# A two-helix minibinder against a Hint domain

The binder covers a surface made of two helical segments and the loop that trails from the second, on a Hedgehog/Intein (Hint) domain-containing protein from Roseobacteraceae.

Target sequence: MLLSHETAFARFTAVTATMAPPAPGLPAGTMLETEAGWSPVEEIRPGTRVATIDGGFCQVIAAHAVPPAPAPLWRIPGGTLGTCSDLLLPEGHFLALNGPDCRHLFGLPTVLAPVAALAGFEGIHRLPARPLPAHSLRFAEEEVVWAQTGARILMPGEAPGRHFQRLDYGQTRALLMLRSGGNLAPDLAA

Starting binder, 64 residues: EPDPENLTAEEFLEEFRRFDEEFRERNRRAGADDPDWSDRDDYRRDYEYFYEKYGKAFFERRNR

This is the structural model for those sequences.
């Protein structure tokens, strides 16, 4: 009778399978609105109160420098999505979008769009992957915060619940095609 | 074929999904044969066609 090792392998496999990837960080120099005014993300500490799209302020519970690693990077030109200056976002970020087209397509006032799906909308484009100094912030629950004045960026929460509907790539492209009146460039690299 | 003047949101999204998959695949192949393909006007023309055929009517009907 052969010895069984399935229990040990199953236990190891289950632990490996339940690990989630870390949330992306915001590049150093990204300006977030706090109770004390606009602050670069690298200066934000646990206890800082950050403005959210719901009109209040929520407390940061964790803030960490993220080791630089090359990742796909997206440029949102200043003047796009309500921004006052260029915004750089690594792969994995979501932005909140709102408007009557969100209600028409999804029945929701606000939805989350993956940054990669924004390619070709109002000059948003992919940059070569490169390592950037970045900073991760976490809240008690997931929040949408203001960056670069008018951009609305999803930030992770410690609690597991989700408060916002995430669109997939195709749903986001449909929304942007409608919003742009068909003036949308495809992202061939995607 | 769905009536462009009377799509539900679900029908609109499904029609766009089919269109976008075909569009992206065609343009990927064309881009492989032509390094300047992404700079050509016809690279973007099909999205404008989809908007004129389906998107405009969908949007205007819901904003009345």

Binder helices 1 and 2 lie across the target's His104–Phe106 patch, its Tyr169–Ser180 helix and its Gly181–Leu188 loop. Structures and outcomes alike are computed rather than measured, with binding changes reflecting how a structure prediction model rates each interface. Each variant is built on the current lead, initially the starting binder, and compared with it.

## Helix 2 and the target loop

Y43W+F50W+F58I is predicted to bind more weakly. On helix 2, Trp43 trades target Leu188 for Leu184 and Ala185, while Trp50 keeps target Met177. Ile58 retains only target His104, whereas phenylalanine also reached Leu105 and Leu178, so thinner hydrophobic cover may contribute.

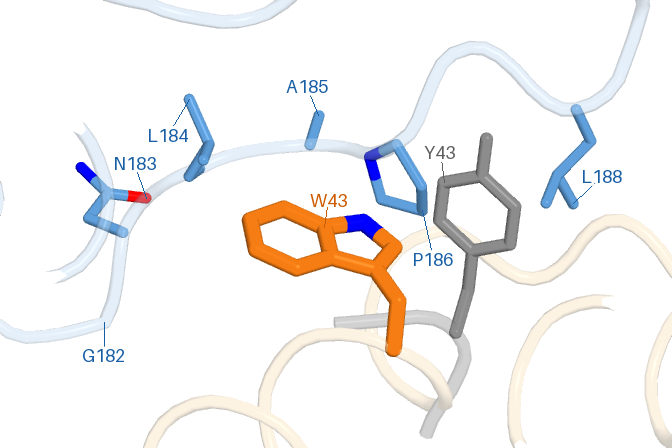
Y43W beside target Leu184, Ala185, Pro186 and Leu188, with the old side chain gray, the new one orange and target residues blue. Throughout, dashed lines are the polar contacts of just the one model drawn; a bond that most other predictions lack is treated as absent in the text.

F12Y+F23Y+E48I+Y51N is predicted to bind far worse. The model cannot place it reliably, so its contacts are unknown. Binder Phe12 and Phe23 had rested on nonpolar target side chains, and Tyr51 had spanned target Met177, Leu178, Gly181 and Gly182, a stretch that asparagine is probably too small to cover.

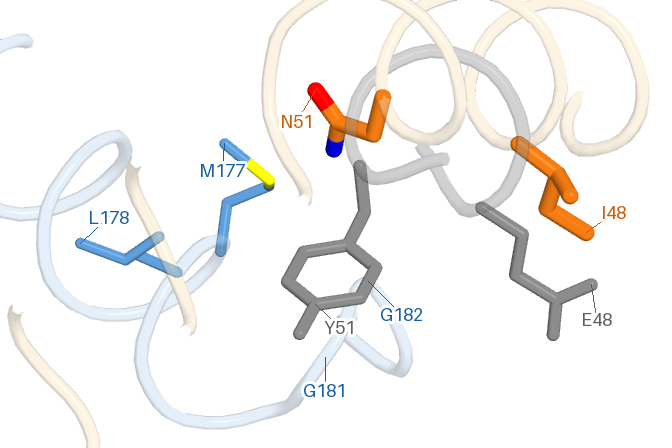
Y51N and E48I, laid onto the earlier pose, near target Met177, Leu178, Gly181 and Gly182.

E48K+F59L+R62M is predicted to strengthen binding, and becomes the current lead. Where Glu48 only grazed target Gly182, Lys48 lies against it and hydrogen-bonds to the backbone there and at Gly181. Lysine suits the exposed carbonyls at a helix end better than glutamate does. Leu59 makes fuller contact with target Leu178, Met62 keeps His104, and binder Tyr47 gains a hydrogen bond to target Arg173. All three substitutions carry forward, with none tested alone.

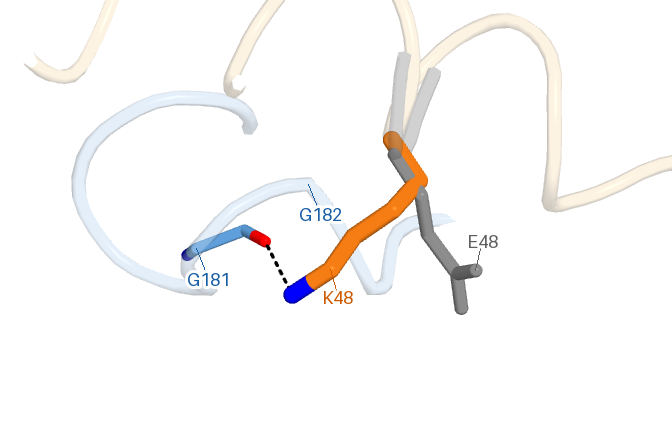
E48K beside target Gly181 and Gly182.

## The edges of the interface

For R24D+W37E+L59K+M62N, the predicted effect is negative. Binder Arg24 and Trp37 had touched target Tyr169 and Leu188, respectively, and their acidic replacements find no steady partner. Lys59 swaps nonpolar contact with target Leu178 for a hydrogen bond to its backbone, and Asn62 stays at His104. The pose shifts, and binder Phe23 and Asn27 leave target Pro186.

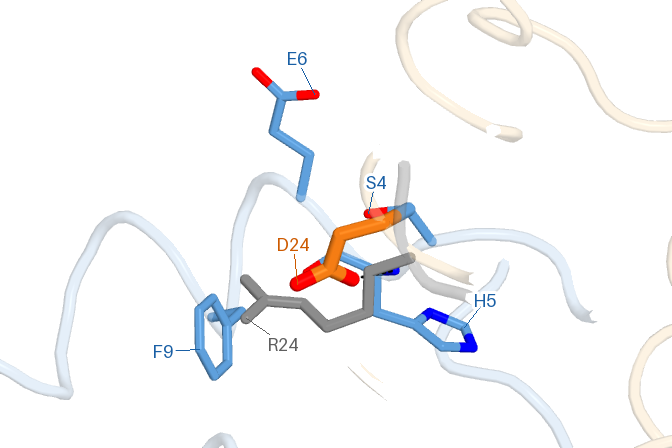
R24D, with the old binder laid onto the new pose, shown with target Ser4, His5, Glu6 and Phe9.

D20E+F23Q+Y47S+F58W is inferior by the score. Glu20 forms a salt bridge with target Arg173, but Gln23 gives up Pro186 and Trp58 loses Leu178. Ser47 hydrogen-bonds to target Ser180 while abandoning tyrosine's contacts along the loop. In this shifted pose, the new polar links apparently fail to repay the lost packing.

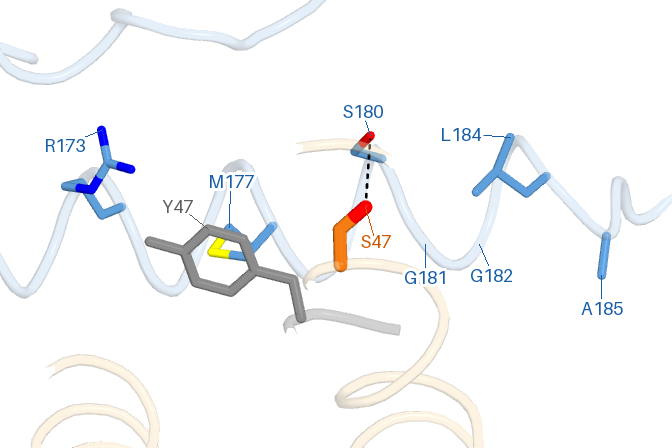
Y47S among target Arg173, Met177, Ser180, Gly182 and Leu184.

## The His104–Phe106 patch

A9M+F58Y+L59F+N63Y is predicted to bind much more weakly. Met9 and Phe59 keep target Leu105 and Leu178, respectively. Tyr58 hydrogen-bonds to target His104 but loses Leu178, and Tyr63 moves from His104 to Pro100 and Asp101. Binder Phe12 and Leu13 both lose target Leu105, and Leu13 also loses Phe106, suggesting that the added bulk pushes helix 1 off this patch.

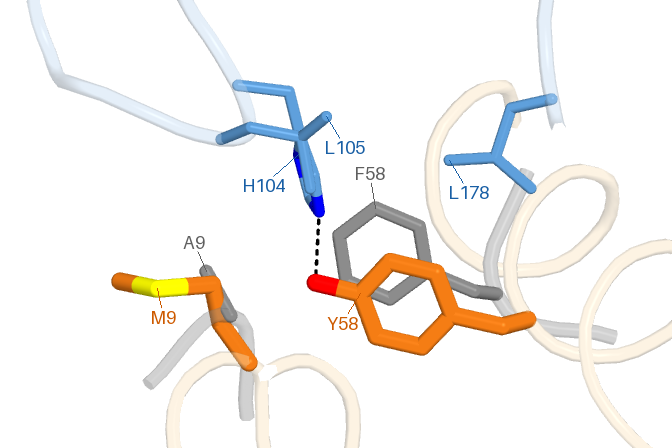
F58Y and A9M near target His104, Leu105 and Leu178.

## The Met177 helix and the loop beyond

F12L+P35K+R40V+Y47Q is predicted to bind more tightly, and all four substitutions pass into the current lead. Gln47 gives up tyrosine's hydrogen bond to target Arg173 but bonds to the backbone of Asn183 and Leu184, while still touching Met177. A flexible amide is well suited to an exposed loop backbone. Leu12 keeps only target Leu178, Lys35 and Val40 brush the loop, and binder Phe23 gains target Leu188. The loop contacts are a plausible source of the gain, though no substitution is isolated.

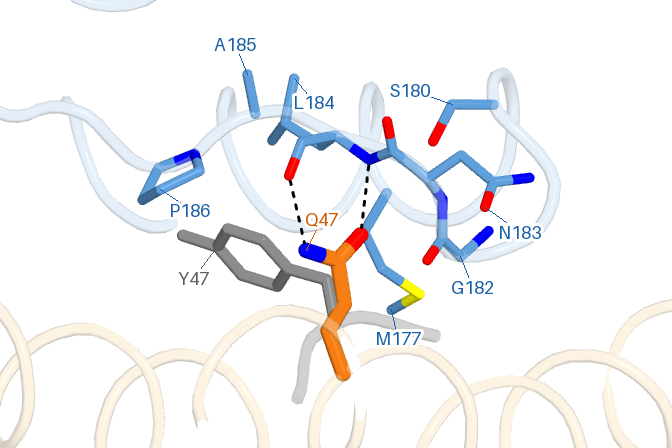
Y47Q beside target Met177, Gly182, Asn183 and Leu184.

F16Y+A32K+Y43F leaves predicted binding about the same, and the current lead stands. Tyr16 covers target Arg173, Ala174 and Met177 as phenylalanine did, Phe43 still meets Pro186, and binder loop position 32 remains without a steady partner. With both rings preserved, the hydroxyl seems to matter little at either site.

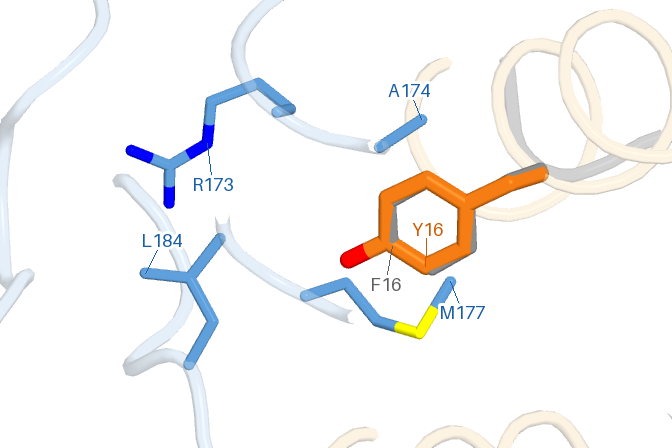
F16Y against target Arg173, Ala174 and Met177.

L13V+F23I+R44Q+Y51Q is predicted to weaken binding sharply. Val13 loses target Leu105, although it picks up Gln171 and Ala174. Ile23 and Gln44 only skim the target loop, where phenylalanine and arginine both lay against Pro186, and Gln51 loses Leu178. A new salt bridge from binder Asp20 to target Arg173 apparently cannot offset these losses.

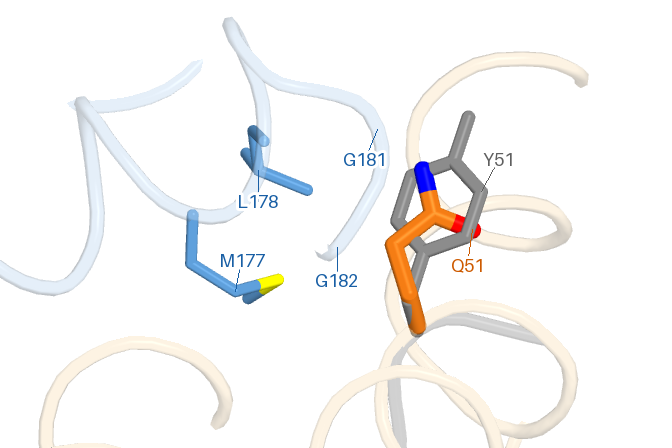
Y51Q near target Met177, Leu178, Gly181 and Gly182.

## Helix 1 and its partners

L12W+R17K+D20E+Y43S is far inferior by the score. Trp12 adds contacts with target Leu105 and Ala174, but Lys17 loses arginine's salt bridge to Asp168, and Glu20 finds no steady partner. Ser43 hardly reaches target Pro186, and neighboring binder Arg44 also lets go of the loop. Extra contact at one site is therefore no assurance of a better prediction.

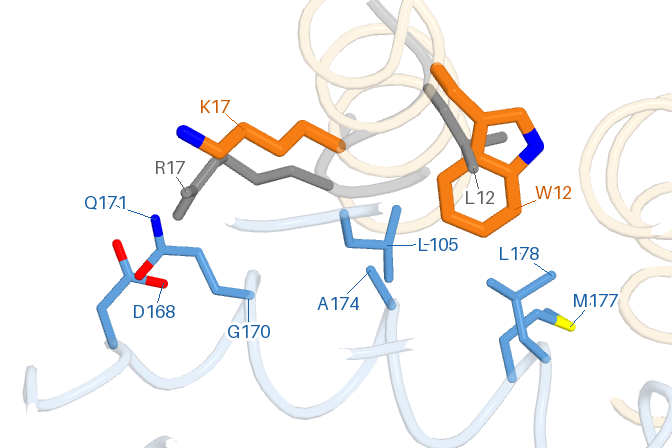
L12W and R17K with target Leu105, Asp168, Ala174 and Leu178.

The predicted effect of A9I+L13S+F23L+F58D is strongly negative. No dependable placement emerges, so any explanation rests on the old contacts. Binder Ala9, Leu13 and Phe58 all met target Leu105, and serine and aspartate would bring polar groups to that greasy patch. Leu23 also removes the ring that covered target Pro186 and Leu188.

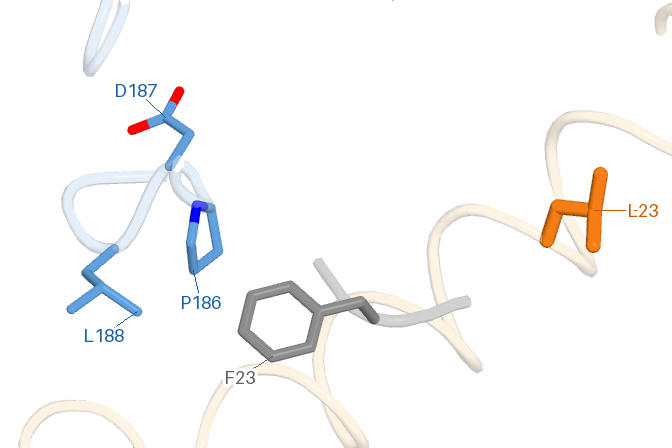
F23L, laid onto the earlier pose, near target Pro186, Asp187 and Leu188.

L13I+R44K+Q47V+F50M is roughly level by the score and is not carried forward. Ile13 keeps target Leu105 and Phe106 and adds Gln171 and Ala174. Lys44 loses target Pro186, Val47 loses the backbone hydrogen bonds, and Met50 leaves Met177. New contacts from binder Leu12, Phe16 and Arg17 may compensate. Either way, the hydrogen bonds from Gln47 appear dispensable in this setting.

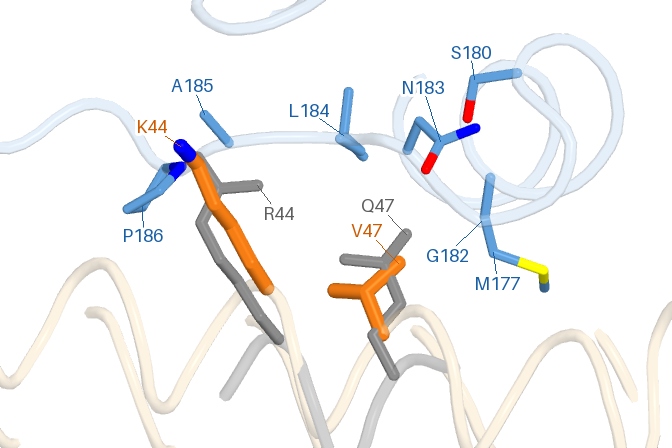
Q47V and R44K along target Met177, Gly182, Leu184, Ala185 and Pro186.

F16S+N27R+K35L+M62T is predicted to bind much worse. The binder adopts a different pose, with Ser16 bonding to the backbone of target Cys84, Leu35 meeting Leu88 and Arg130, and Thr62 leaving His104. Arg27 loses asparagine's hold on target Leu188. Removing the Phe16 ring from the target helix plausibly unseats the binder, though the other substitutions may share responsibility.

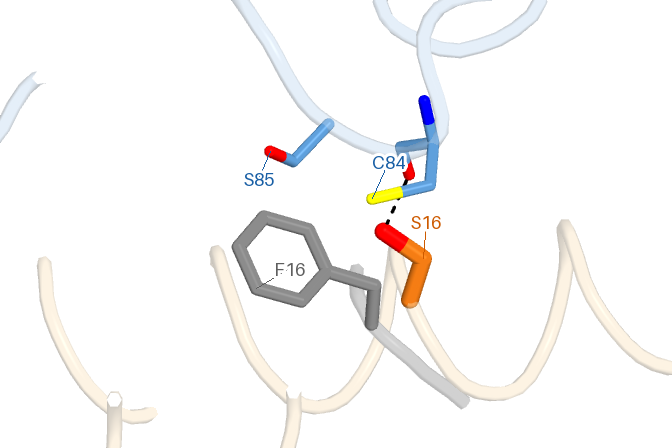
F16S, with the old binder laid onto the new pose, near target Cys84 and Ser85.

## Around Tyr169 and Gly181

R24I+K35V+Y51M is predicted to weaken binding greatly. Its position on the target is too uncertain to read contacts from. Binder Arg24 had lain against target Tyr169, while Lys35 only brushed Leu188. Methionine keeps position 51 hydrophobic but lacks a flat ring to lay over the two target glycines.

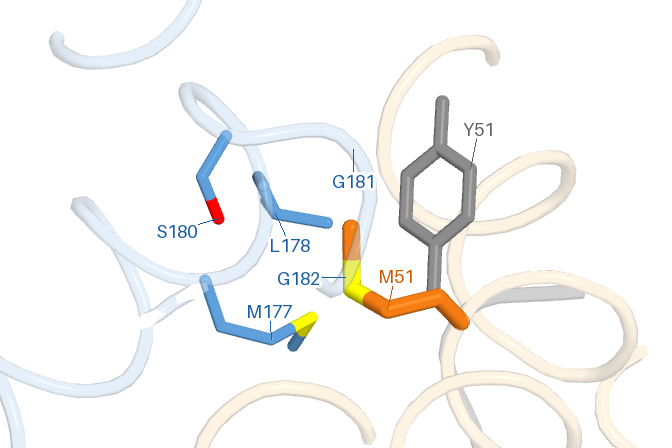
Y51M, laid onto the earlier pose, beside target Met177, Leu178, Gly181 and Gly182.

R24Q+Y51R+L59F is also predicted to bind far more weakly, again without a trustworthy pose. Arg51 would put a charge by target Met177 and Leu178, Phe59 adds bulk beside Leu178, and Gln24 shortens the side chain facing Tyr169. Every replacement of binder Tyr51 accompanies a large predicted loss, although always alongside other substitutions.

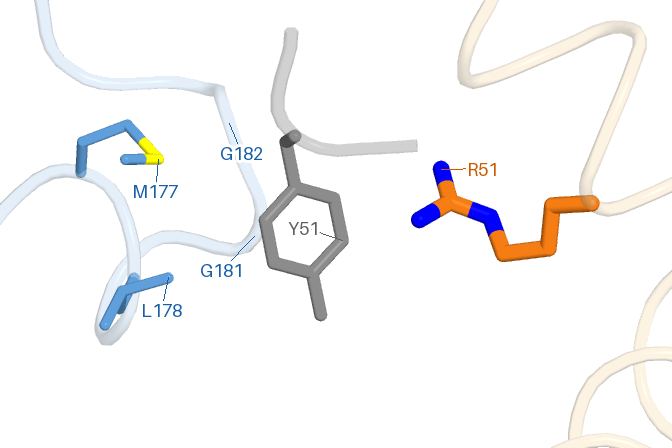
Y51R, laid onto the earlier pose, beside target Met177, Leu178, Gly181 and Gly182.

## What the target asks of a binder

The best design carries F12L+P35K+R40V+Y47Q+E48K+F59L+R62M. It is predicted to bind far better than the starting binder, and its modelled interface is confident.

Final sequence: EPDPENLTAEELLEEFRRFDEEFRERNRRAGADDKDWSDVDDYRRDQKYFYEKYGKAFLERMNR

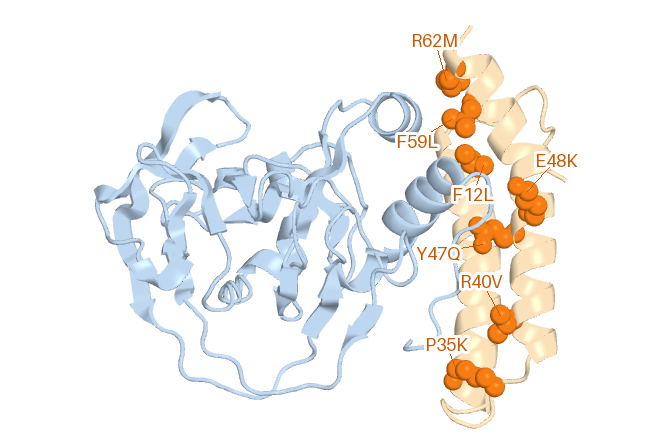
The final complex, with the target pale blue, the binder pale orange and side chains that differ from the start as orange spheres.

Because substitutions came in groups, these preferences are inferences. The predictions favor aromatic binder side chains at five sites: Tyr51 over target Met177–Gly182, Phe58 at His104 and Leu105, Phe23 on Pro186 and Leu188, and either phenylalanine or tyrosine at 16, against the target helix, and at 43, against Pro186.

Around these, they favor medium hydrophobic side chains in the binder: leucine at 12 and 59, leucine or isoleucine at 13, and methionine at 62. Binder Lys48 and Gln47 suit the target loop's backbone, though valine at 47 can be accommodated. Binder Arg17 and Arg24 are worth keeping opposite target Asp168 and Tyr169.

The predictions disfavor shrinking the aromatic anchors, replacing binder Tyr51, crowding the target's Leu105 patch, and giving up nonpolar packing for an isolated salt bridge or hydrogen bond.